Biochemist: What are we starting from?

The target, an Hpt domain-containing protein from Thalassospira: MNASINMNSFQSKIAALRERYAEQTSEKIDFIVSTWSRYCETPNRDDFEVLLMEVHRISGTAKTYGFPRLGEMACDLEKLLIDEGVANPSAKALSIIDQLKDYSADEDEGFEA

The starting design, a 64-residue minibinder: NFALEFAERLIKYLETSGNPSIRSKLRRFFERIERFNDDDDDDFIDEIGYDLHQLLKSIASAQQ

Folding the sequences together gives this model.
């Protein structure tokens, strides 16, 4: 029933979810960077799959919550990881990791007042 | 906000869609959001975002 959807409550909850996601972005990036470092020191499938899983989650969520730059970087990194596989960390993937280190949710172009 | 703008579009689609499967998924999604509170963990935030992303892809496919 359409009347059962409280528009003010729903909008407030969506805004809260977005703020929670924004607060998490630093932690998500730290996790990716630290996992990347472990993977580069000792390439192995477990660290690769953990890295890919988190990158995939960001690529599937960031644009929806209004963080298109984060979503694009995660999408590009995901494609590289899938295409290149476990064998060798690449300079292209490292370049995206370096961009993620400088990312701030406050500066993402998709943010609107 | 960008996320709020998408939420408003989902509500409009629910009100106007003739596709019963998509309307059912939207209704269940709205019910999950209404039960959301500050105590829910970080995995819930990612789960919601991913489900919403998949739902938006389904809506786009049905409209083409």
């Amino acid at each position: 029933m359409n009347a059962s959807i409280n528009m003010n409550s729903f909008q407030s909850k969506i805004a809260a979810l977005r703020e929670r996601y924004a607060e998490q972005t630093s932690e998500k990036i730290d996790f990716i960077v630290s996992t990347w470092s472990r993977y580069c020191e000792t390439p192995n499938r477990d660290d690769f799959e953990v890295l890919l899983m988190e990158v995939h989650r960001i690529s599937g969520t960031a644009k929806t919550y209004g963080f298109p730059r984060l979503g694009e970087m995660a999408c590009d990194l995901e494609k590289l990881l899938i295409d290149e596989g476990v064998a060798n960390p690449s300079a292209k993937a490292l370049s995206i990791i370096d961009q993620l280190k400088d990312y701030s949710a406050d500066e993402d172009e998709g943010f609107e007042a | 906000n960008f996320a709020l703008e998408f939420a408003e579009r989902l509500i409009k689609y629910l009100e106007t869609s003739g596709n019963p499967s998509i309307r059912s998924k939207l209704r269940r999604f709205f019910e999950r959001i209404e039960r959301f509170n500050d105590d829910d963990d970080d995995d819930f935030i990612d789960e919601i975002g991913y489900d919403l992303h998949q739902l938006l892809k389904s809506i786009a496919s049905a409209q083409q």

Structural biologist: The binder's first two helices lie against the target's Met7, Phe10 and Ile14, a loop crosses target Leu17 and Arg20, and the third helix reaches target Thr64 and Tyr65. These structures and all effects on binding are a model's plausible estimates, not measurements.

Biochemist: What do p.Ala3Ser, p.Glu8Gln and p.Tyr50His do to the binder?

Structural biologist: The predicted effect is neutral, so the starting design stays. Position 3 leaves target Ile14, position 8 remains peripheral, and position 50 loses its hydrogen bond to target His56. A new salt bridge from binder Asp43 to target Arg57 may compensate.

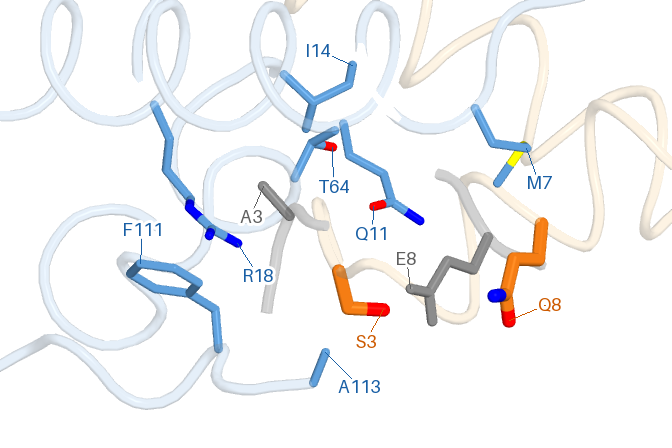
p.Ala3Ser and p.Glu8Gln near target Met7, Gln11, Ile14 and Arg18, with old side chains gray, new ones orange and the target blue. Each close-up shows one of several predicted models, with close polar atoms joined by dashes; the discussion ignores those that don't recur across predictions.

Biochemist: And p.Phe6Leu with p.Ile45Val?

Structural biologist: This variant is superior by the score and becomes the best design so far. In helix 1, Phe6 only grazed target Thr64, whereas Leu6 settles against target Ile14, a natural hydrophobic partner. Val45 keeps isoleucine's contacts with target Arg20, Tyr21 and Tyr65. Either substitution could be responsible.

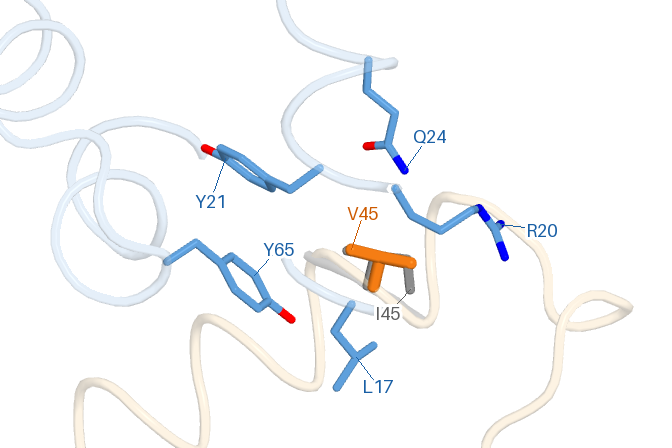
p.Ile45Val among target Leu17, Arg20, Tyr21 and Tyr65.

Biochemist: What about p.Asp43Tyr, p.Val45Leu and p.Ile48Glu in helix 3?

Structural biologist: They are expected to hurt badly. Tyr43 cannot form the salt bridge to target Arg57, Leu45 loses target Tyr21, and Glu48 gives up isoleucine's packing against target Leu17. A charge probably suits that greasy spot poorly.

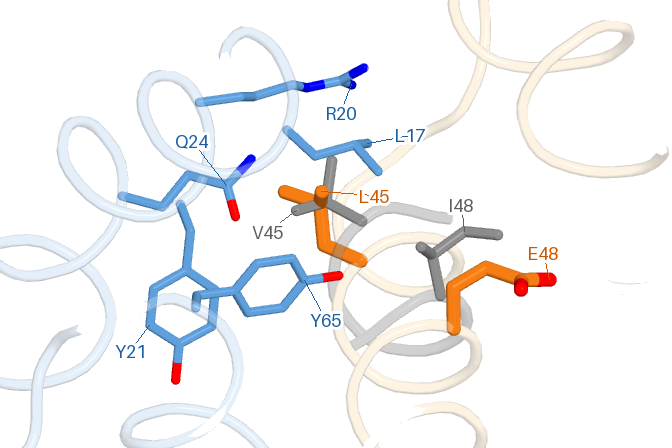
p.Val45Leu and p.Ile48Glu near target Leu17, Tyr21 and Tyr65.

Biochemist: Suppose we take p.Asn1Gln, p.Phe2Leu, p.Glu34Lys and p.Phe36Lys.

Structural biologist: That variant is predicted to bind much more weakly. Leu2 merely brushes target Arg18, Tyr65 and Gly66, where the ring rested. Lys36 keeps a backbone hydrogen bond to target Lys13 but loses target Ala16 and Leu17. Both new lysines also bring positive charge near that target lysine.

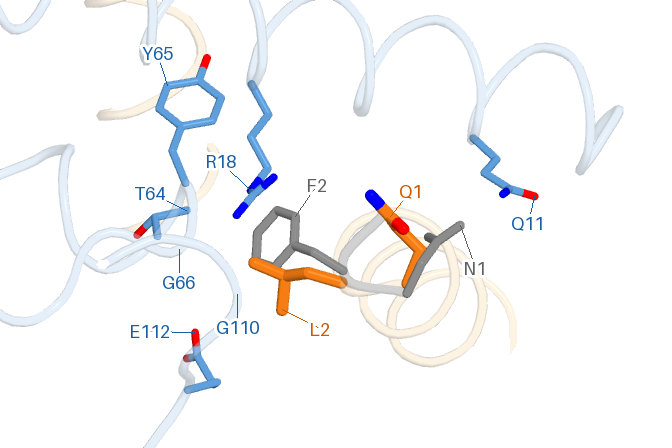
p.Phe2Leu and p.Asn1Gln near target Gln11, Arg18, Tyr65 and Gly66.

Biochemist: How do p.Phe30Ile, p.Glu34Leu and p.Glu47Arg fare?

Structural biologist: The predicted effect is positive, and all three are carried forward. In helix 2, Ile30 adds target Ile5 to its contact with target Phe10. Leu34 trades a hydrogen bond to target Ser9 for packing against that same ring, so better burial of it may explain the gain. Position 47 stays clear of the target.

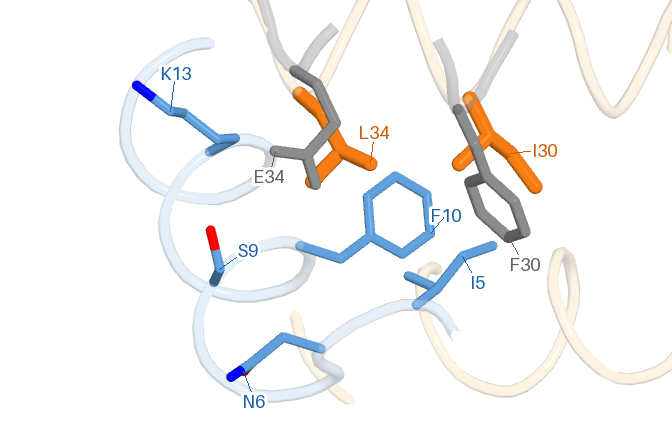
p.Glu34Leu and p.Phe30Ile around target Ile5, Ser9 and Phe10.

Biochemist: Now p.Asn1Asp, p.Leu4Arg and p.Ala7Tyr?

Structural biologist: The variant is far inferior by the score. Arg4 loosens leucine's contact with target Gln11. Tyr7 reaches target Met7 and a backbone hydrogen bond with target Ala3, but loses target Gln11, while binder Ile11 loses target Ile5 and Met7. The bulky ring may displace helix 1.

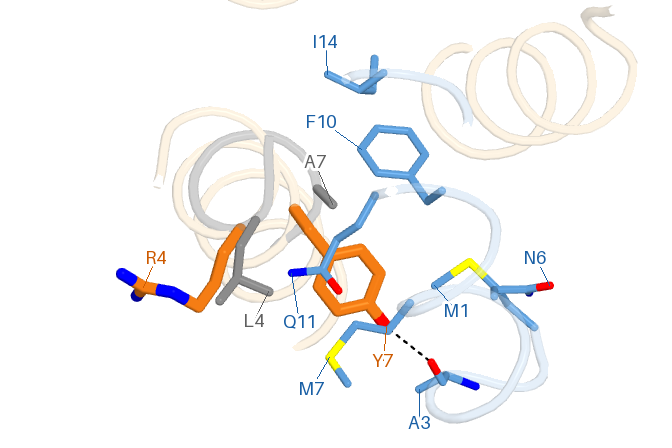
p.Ala7Tyr and p.Leu4Arg near target Ala3, Met7, Phe10 and Gln11.

Biochemist: What comes of p.Glu5Asp, p.Leu6Trp and p.Asp40Glu?

Structural biologist: Weaker binding is predicted. Trp6 keeps target Ile14 and hydrogen-bonds to the backbone of target Thr64, but binder Ala3 and Ala7 each lose a contact, perhaps through crowding. The two acidic substitutions leave their own contacts unchanged.

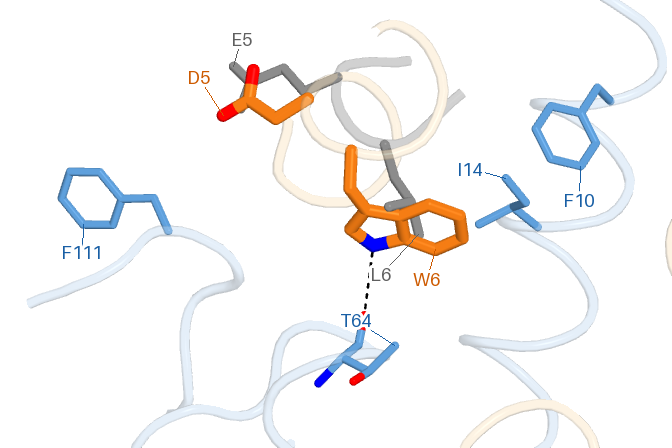
p.Leu6Trp and p.Glu5Asp near target Phe10, Ile14 and Thr64.

Biochemist: And p.Ile11Leu, p.Ile30Phe, p.Phe36Tyr and p.Asp38Pro?

Structural biologist: These are expected to hurt. Positions 11 and 30 keep their partners, but Tyr36 loses target Ala16 and Arg20. Pro38 gains a backbone hydrogen bond with that arginine, while binder Asp40 and Asp42 lose their bonds to it, suggesting a rearranged loop.

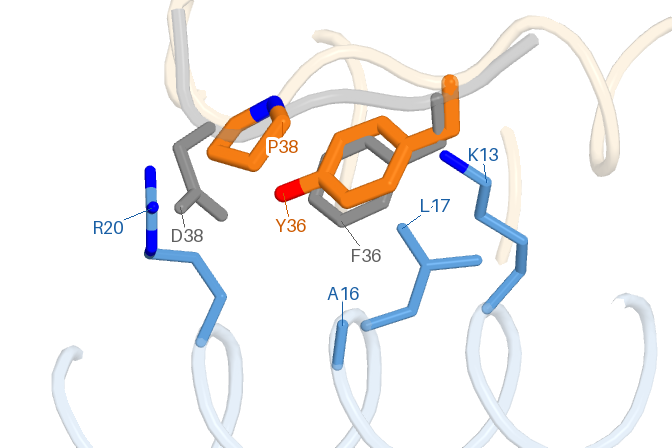
p.Phe36Tyr and p.Asp38Pro beside target Lys13, Ala16, Leu17 and Arg20.

Biochemist: What happens with p.Leu4Phe, p.Leu10Met, p.Leu14Lys and p.Glu15Arg?

Structural biologist: This variant is predicted to bind more tightly and is now the best design so far. Phe4 and Met10 keep their predecessors' partners, target Gln11 and Phe10, while Lys14 and Arg15 make no lasting contact. Elsewhere, binder His53 regains a hydrogen bond to target Thr64, but the contacts offer no clear explanation.

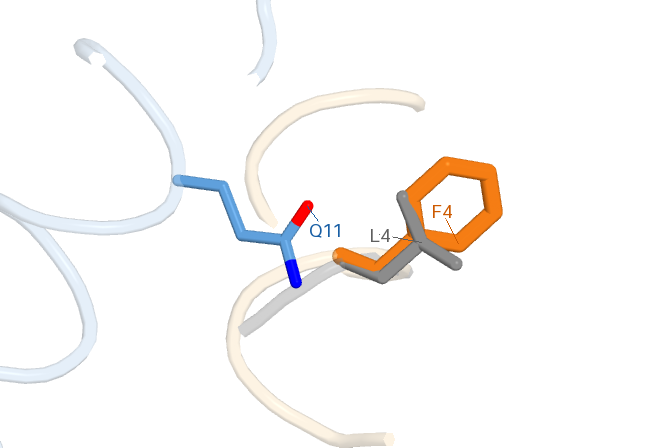
p.Leu4Phe beside target Gln11.

Biochemist: Take p.Asn1His, p.Lys14Leu, p.Gly49Met and p.Tyr50His.

Structural biologist: The predicted effect is strongly negative. Met49 adds packing against target Leu17, Thr61 and Tyr65, but loses glycine's backbone hydrogen bond to the last of these. His1 and His50 lose hydrogen bonds to target Glu112 and His56, respectively. Since His50 appeared in a neutral variant, I suspect methionine wedges the helices apart.

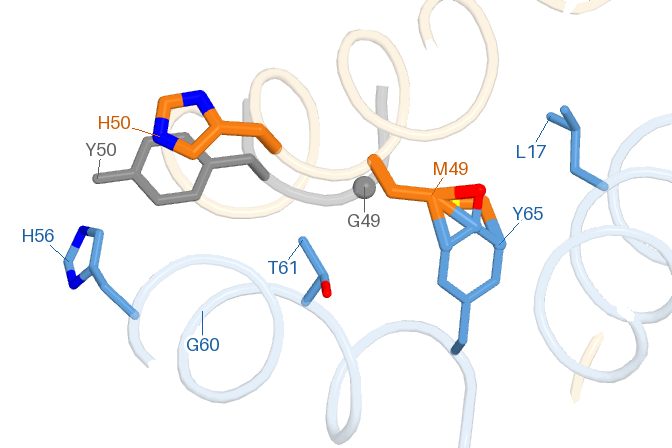
p.Gly49Met and p.Tyr50His near target Leu17, His56, Thr61 and Tyr65.

Biochemist: How about p.Phe2Leu, p.Leu34Met, p.Phe36Val and p.Asn37Trp?

Structural biologist: By the score, that is greatly inferior. Leu2 retains only target Arg18, and Val36 loses steady contact altogether. Trp37 takes over target Ala16 and Leu17, and Met34 keeps leucine's partners, but apparently neither makes up for the missing phenylalanines.

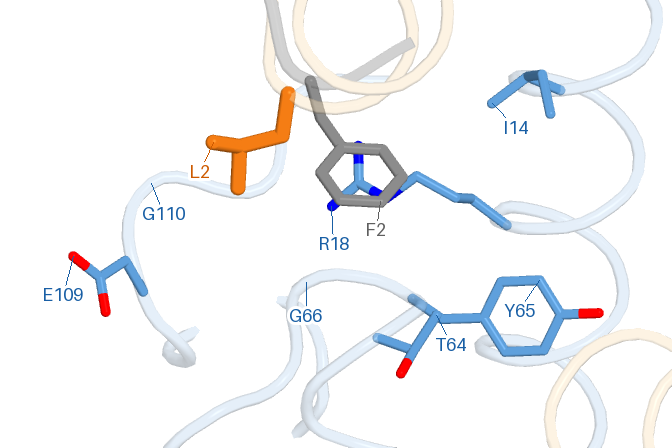
p.Phe2Leu near target Arg18, Thr64, Tyr65 and Gly66.

Biochemist: And p.Phe36Tyr with p.Gly49Ala?

Structural biologist: Much weaker binding is predicted. Tyr36 hydrogen-bonds to target Arg20 instead of packing against it. Ala49 presses on target Thr61, Thr64 and Tyr65, its backbone hydrogen bond moving from the tyrosine to the neighbouring threonine. Binder Asp46 and His53 lose contacts, so even a methyl group may shift helix 3.

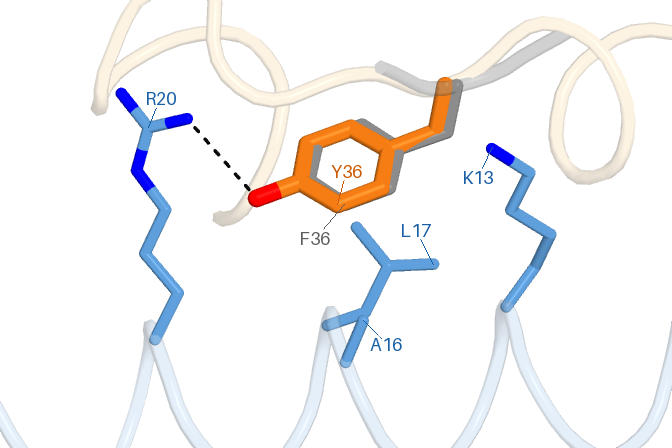
p.Phe36Tyr beside target Lys13, Ala16, Leu17 and Arg20.

Biochemist: What of p.Phe2Leu, p.Arg15Val, p.Asp42Glu and p.His53Phe?

Structural biologist: Together they are expected to hurt greatly. Leu2 loses target Arg18, Tyr65 and Gly66. The longer Glu42 forfeits the salt bridge to target Arg20 and hydrogen bond to target Gln24, yet stays near the like-charged target Glu27. Phe53 cannot hydrogen-bond to target Thr64.

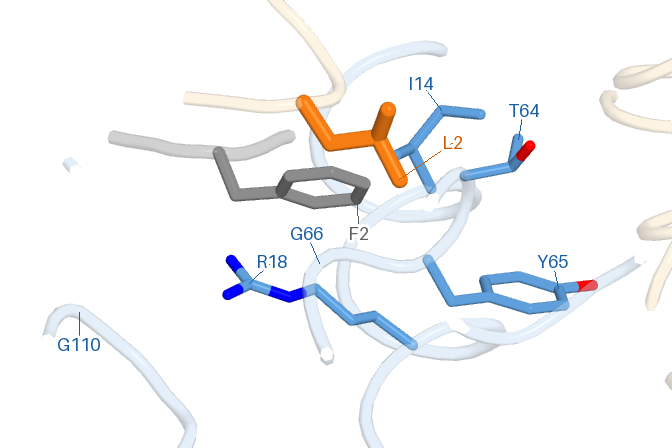
p.Phe2Leu near target Ile14, Arg18, Thr64 and Tyr65.

Biochemist: Consider p.Asn1Gln, p.Phe2Gly, p.Leu34Phe and p.Phe36Leu.

Structural biologist: Their predicted effect is sharply negative. Positions 1 and 2 let go of the target, and Leu36 holds only target Leu17. Phe34 adds target Ile5 and Lys13, seemingly too little to compensate.

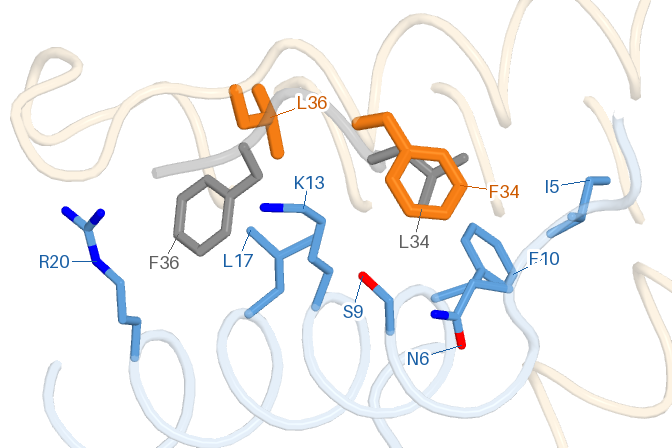
p.Leu34Phe and p.Phe36Leu near target Ile5, Phe10, Lys13 and Leu17.

Biochemist: What do p.Ala3Val, p.Leu6Val, p.Ala7Pro and p.Phe44His give?

Structural biologist: A variant predicted to bind far more weakly. Val3 and Val6 both lose target Ile14, and the more polar His44 leaves target Leu17. Pro7 still packs against the target but, lacking an amide hydrogen, probably distorts helix 1.

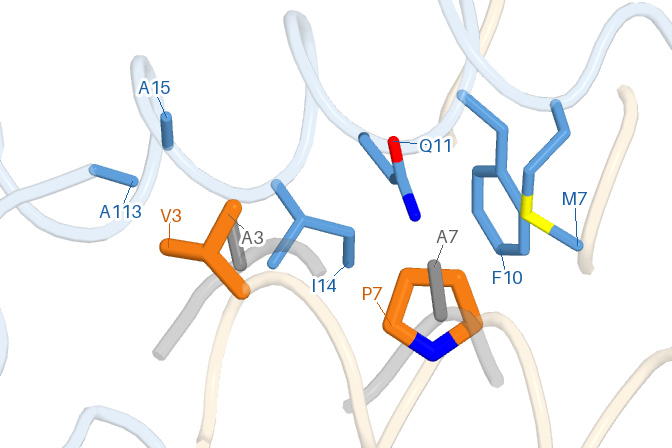
p.Ala7Pro and p.Ala3Val near target Phe10, Gln11, Ile14 and Ala15.

Biochemist: And p.Gly49Ala with p.His53Lys?

Structural biologist: The pair is inferior by the score. Ala49 again adds packing but loses the backbone hydrogen bond to target Tyr65. Lys53 only skims target Gly60 and Thr64, which histidine held, and binder Tyr50 loses its hydrogen bond to target His56.

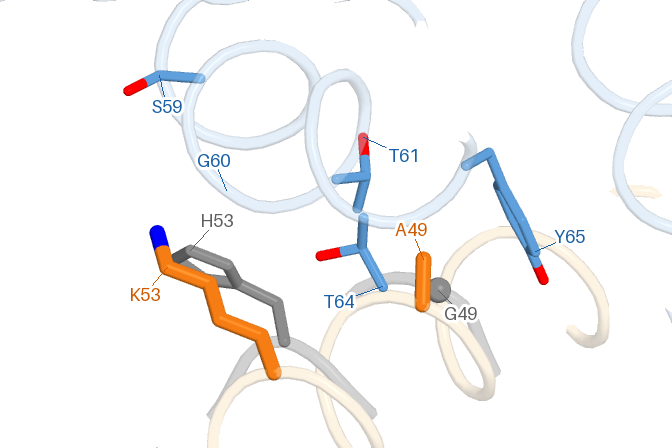
p.Gly49Ala and p.His53Lys near target Gly60, Thr61, Thr64 and Tyr65.

Biochemist: How do p.Phe4Arg, p.Ile11Lys, p.Asp38Glu and p.Tyr50Phe turn out?

Structural biologist: They are expected to hurt. Arg4 keeps target Gln11, and Glu38 gains a backbone hydrogen bond with target Arg20. However, Lys11 leaves target Phe10 for target Met7, and Phe50 lacks the hydroxyl that bonded to target His56. Either loss could matter.

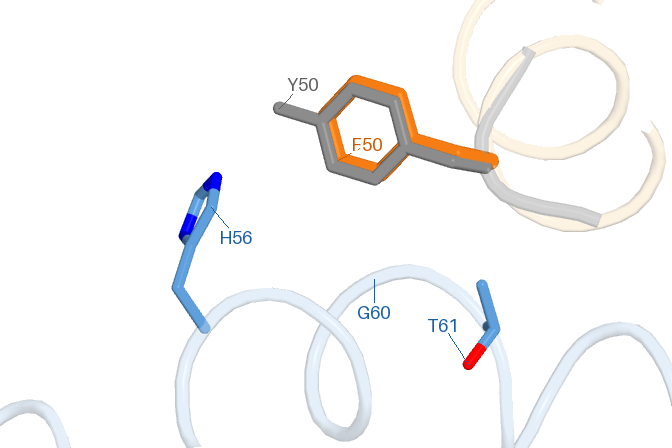
p.Tyr50Phe beside target His56, Gly60 and Thr61.

Biochemist: Which design is best overall?

Structural biologist: The one combining p.Phe6Leu, p.Ile45Val, p.Phe30Ile, p.Glu34Leu, p.Glu47Arg, p.Leu4Phe, p.Leu10Met, p.Leu14Lys and p.Glu15Arg. It is far superior to the start by the score, with a confidently predicted interface.

Its sequence: NFAFELAERMIKYKRTSGNPSIRSKLRRFIERILRFNDDDDDDFVDRIGYDLHQLLKSIASAQQ

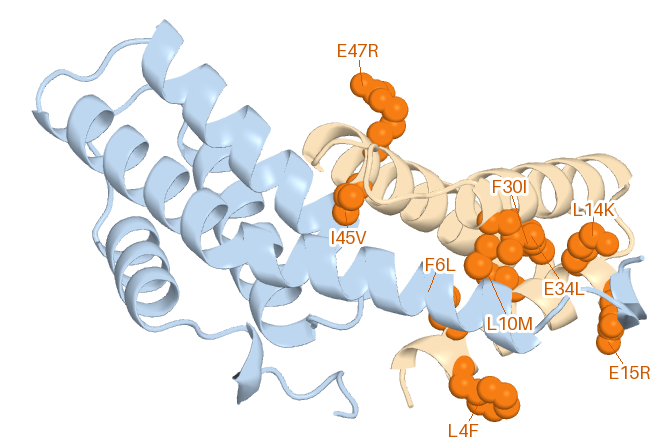
The whole final complex, target pale blue and binder pale orange, with side chains that differ from the start as orange spheres.

Biochemist: So what does this target want?

Structural biologist: Substitutions always came in groups, so individual roles are inferred. The predictions favor hydrophobic cover for target Phe10 from binder positions 10, 11, 30, 33 and 34, and for target Ile14 from Leu6, with small alanines at binder positions 3 and 7. They favor binder Phe2 against target Arg18 and Tyr65, and binder Phe36 over target Ala16 and Leu17; every variant replacing either is inferior by the score.

In helix 3, they favor Val45 against target Tyr21 and Tyr65, and Gly49 where the backbone approaches the target. Binder Asp42, Asp43 and Asp46 pair with target Arg20, Arg57 and Lys28, respectively. Binder Tyr50 and His53 add hydrogen bonds, though Tyr50 may be replaceable. The predictions argue against any side chain at position 49, bulk or proline at 7, and charges on the hydrophobic face.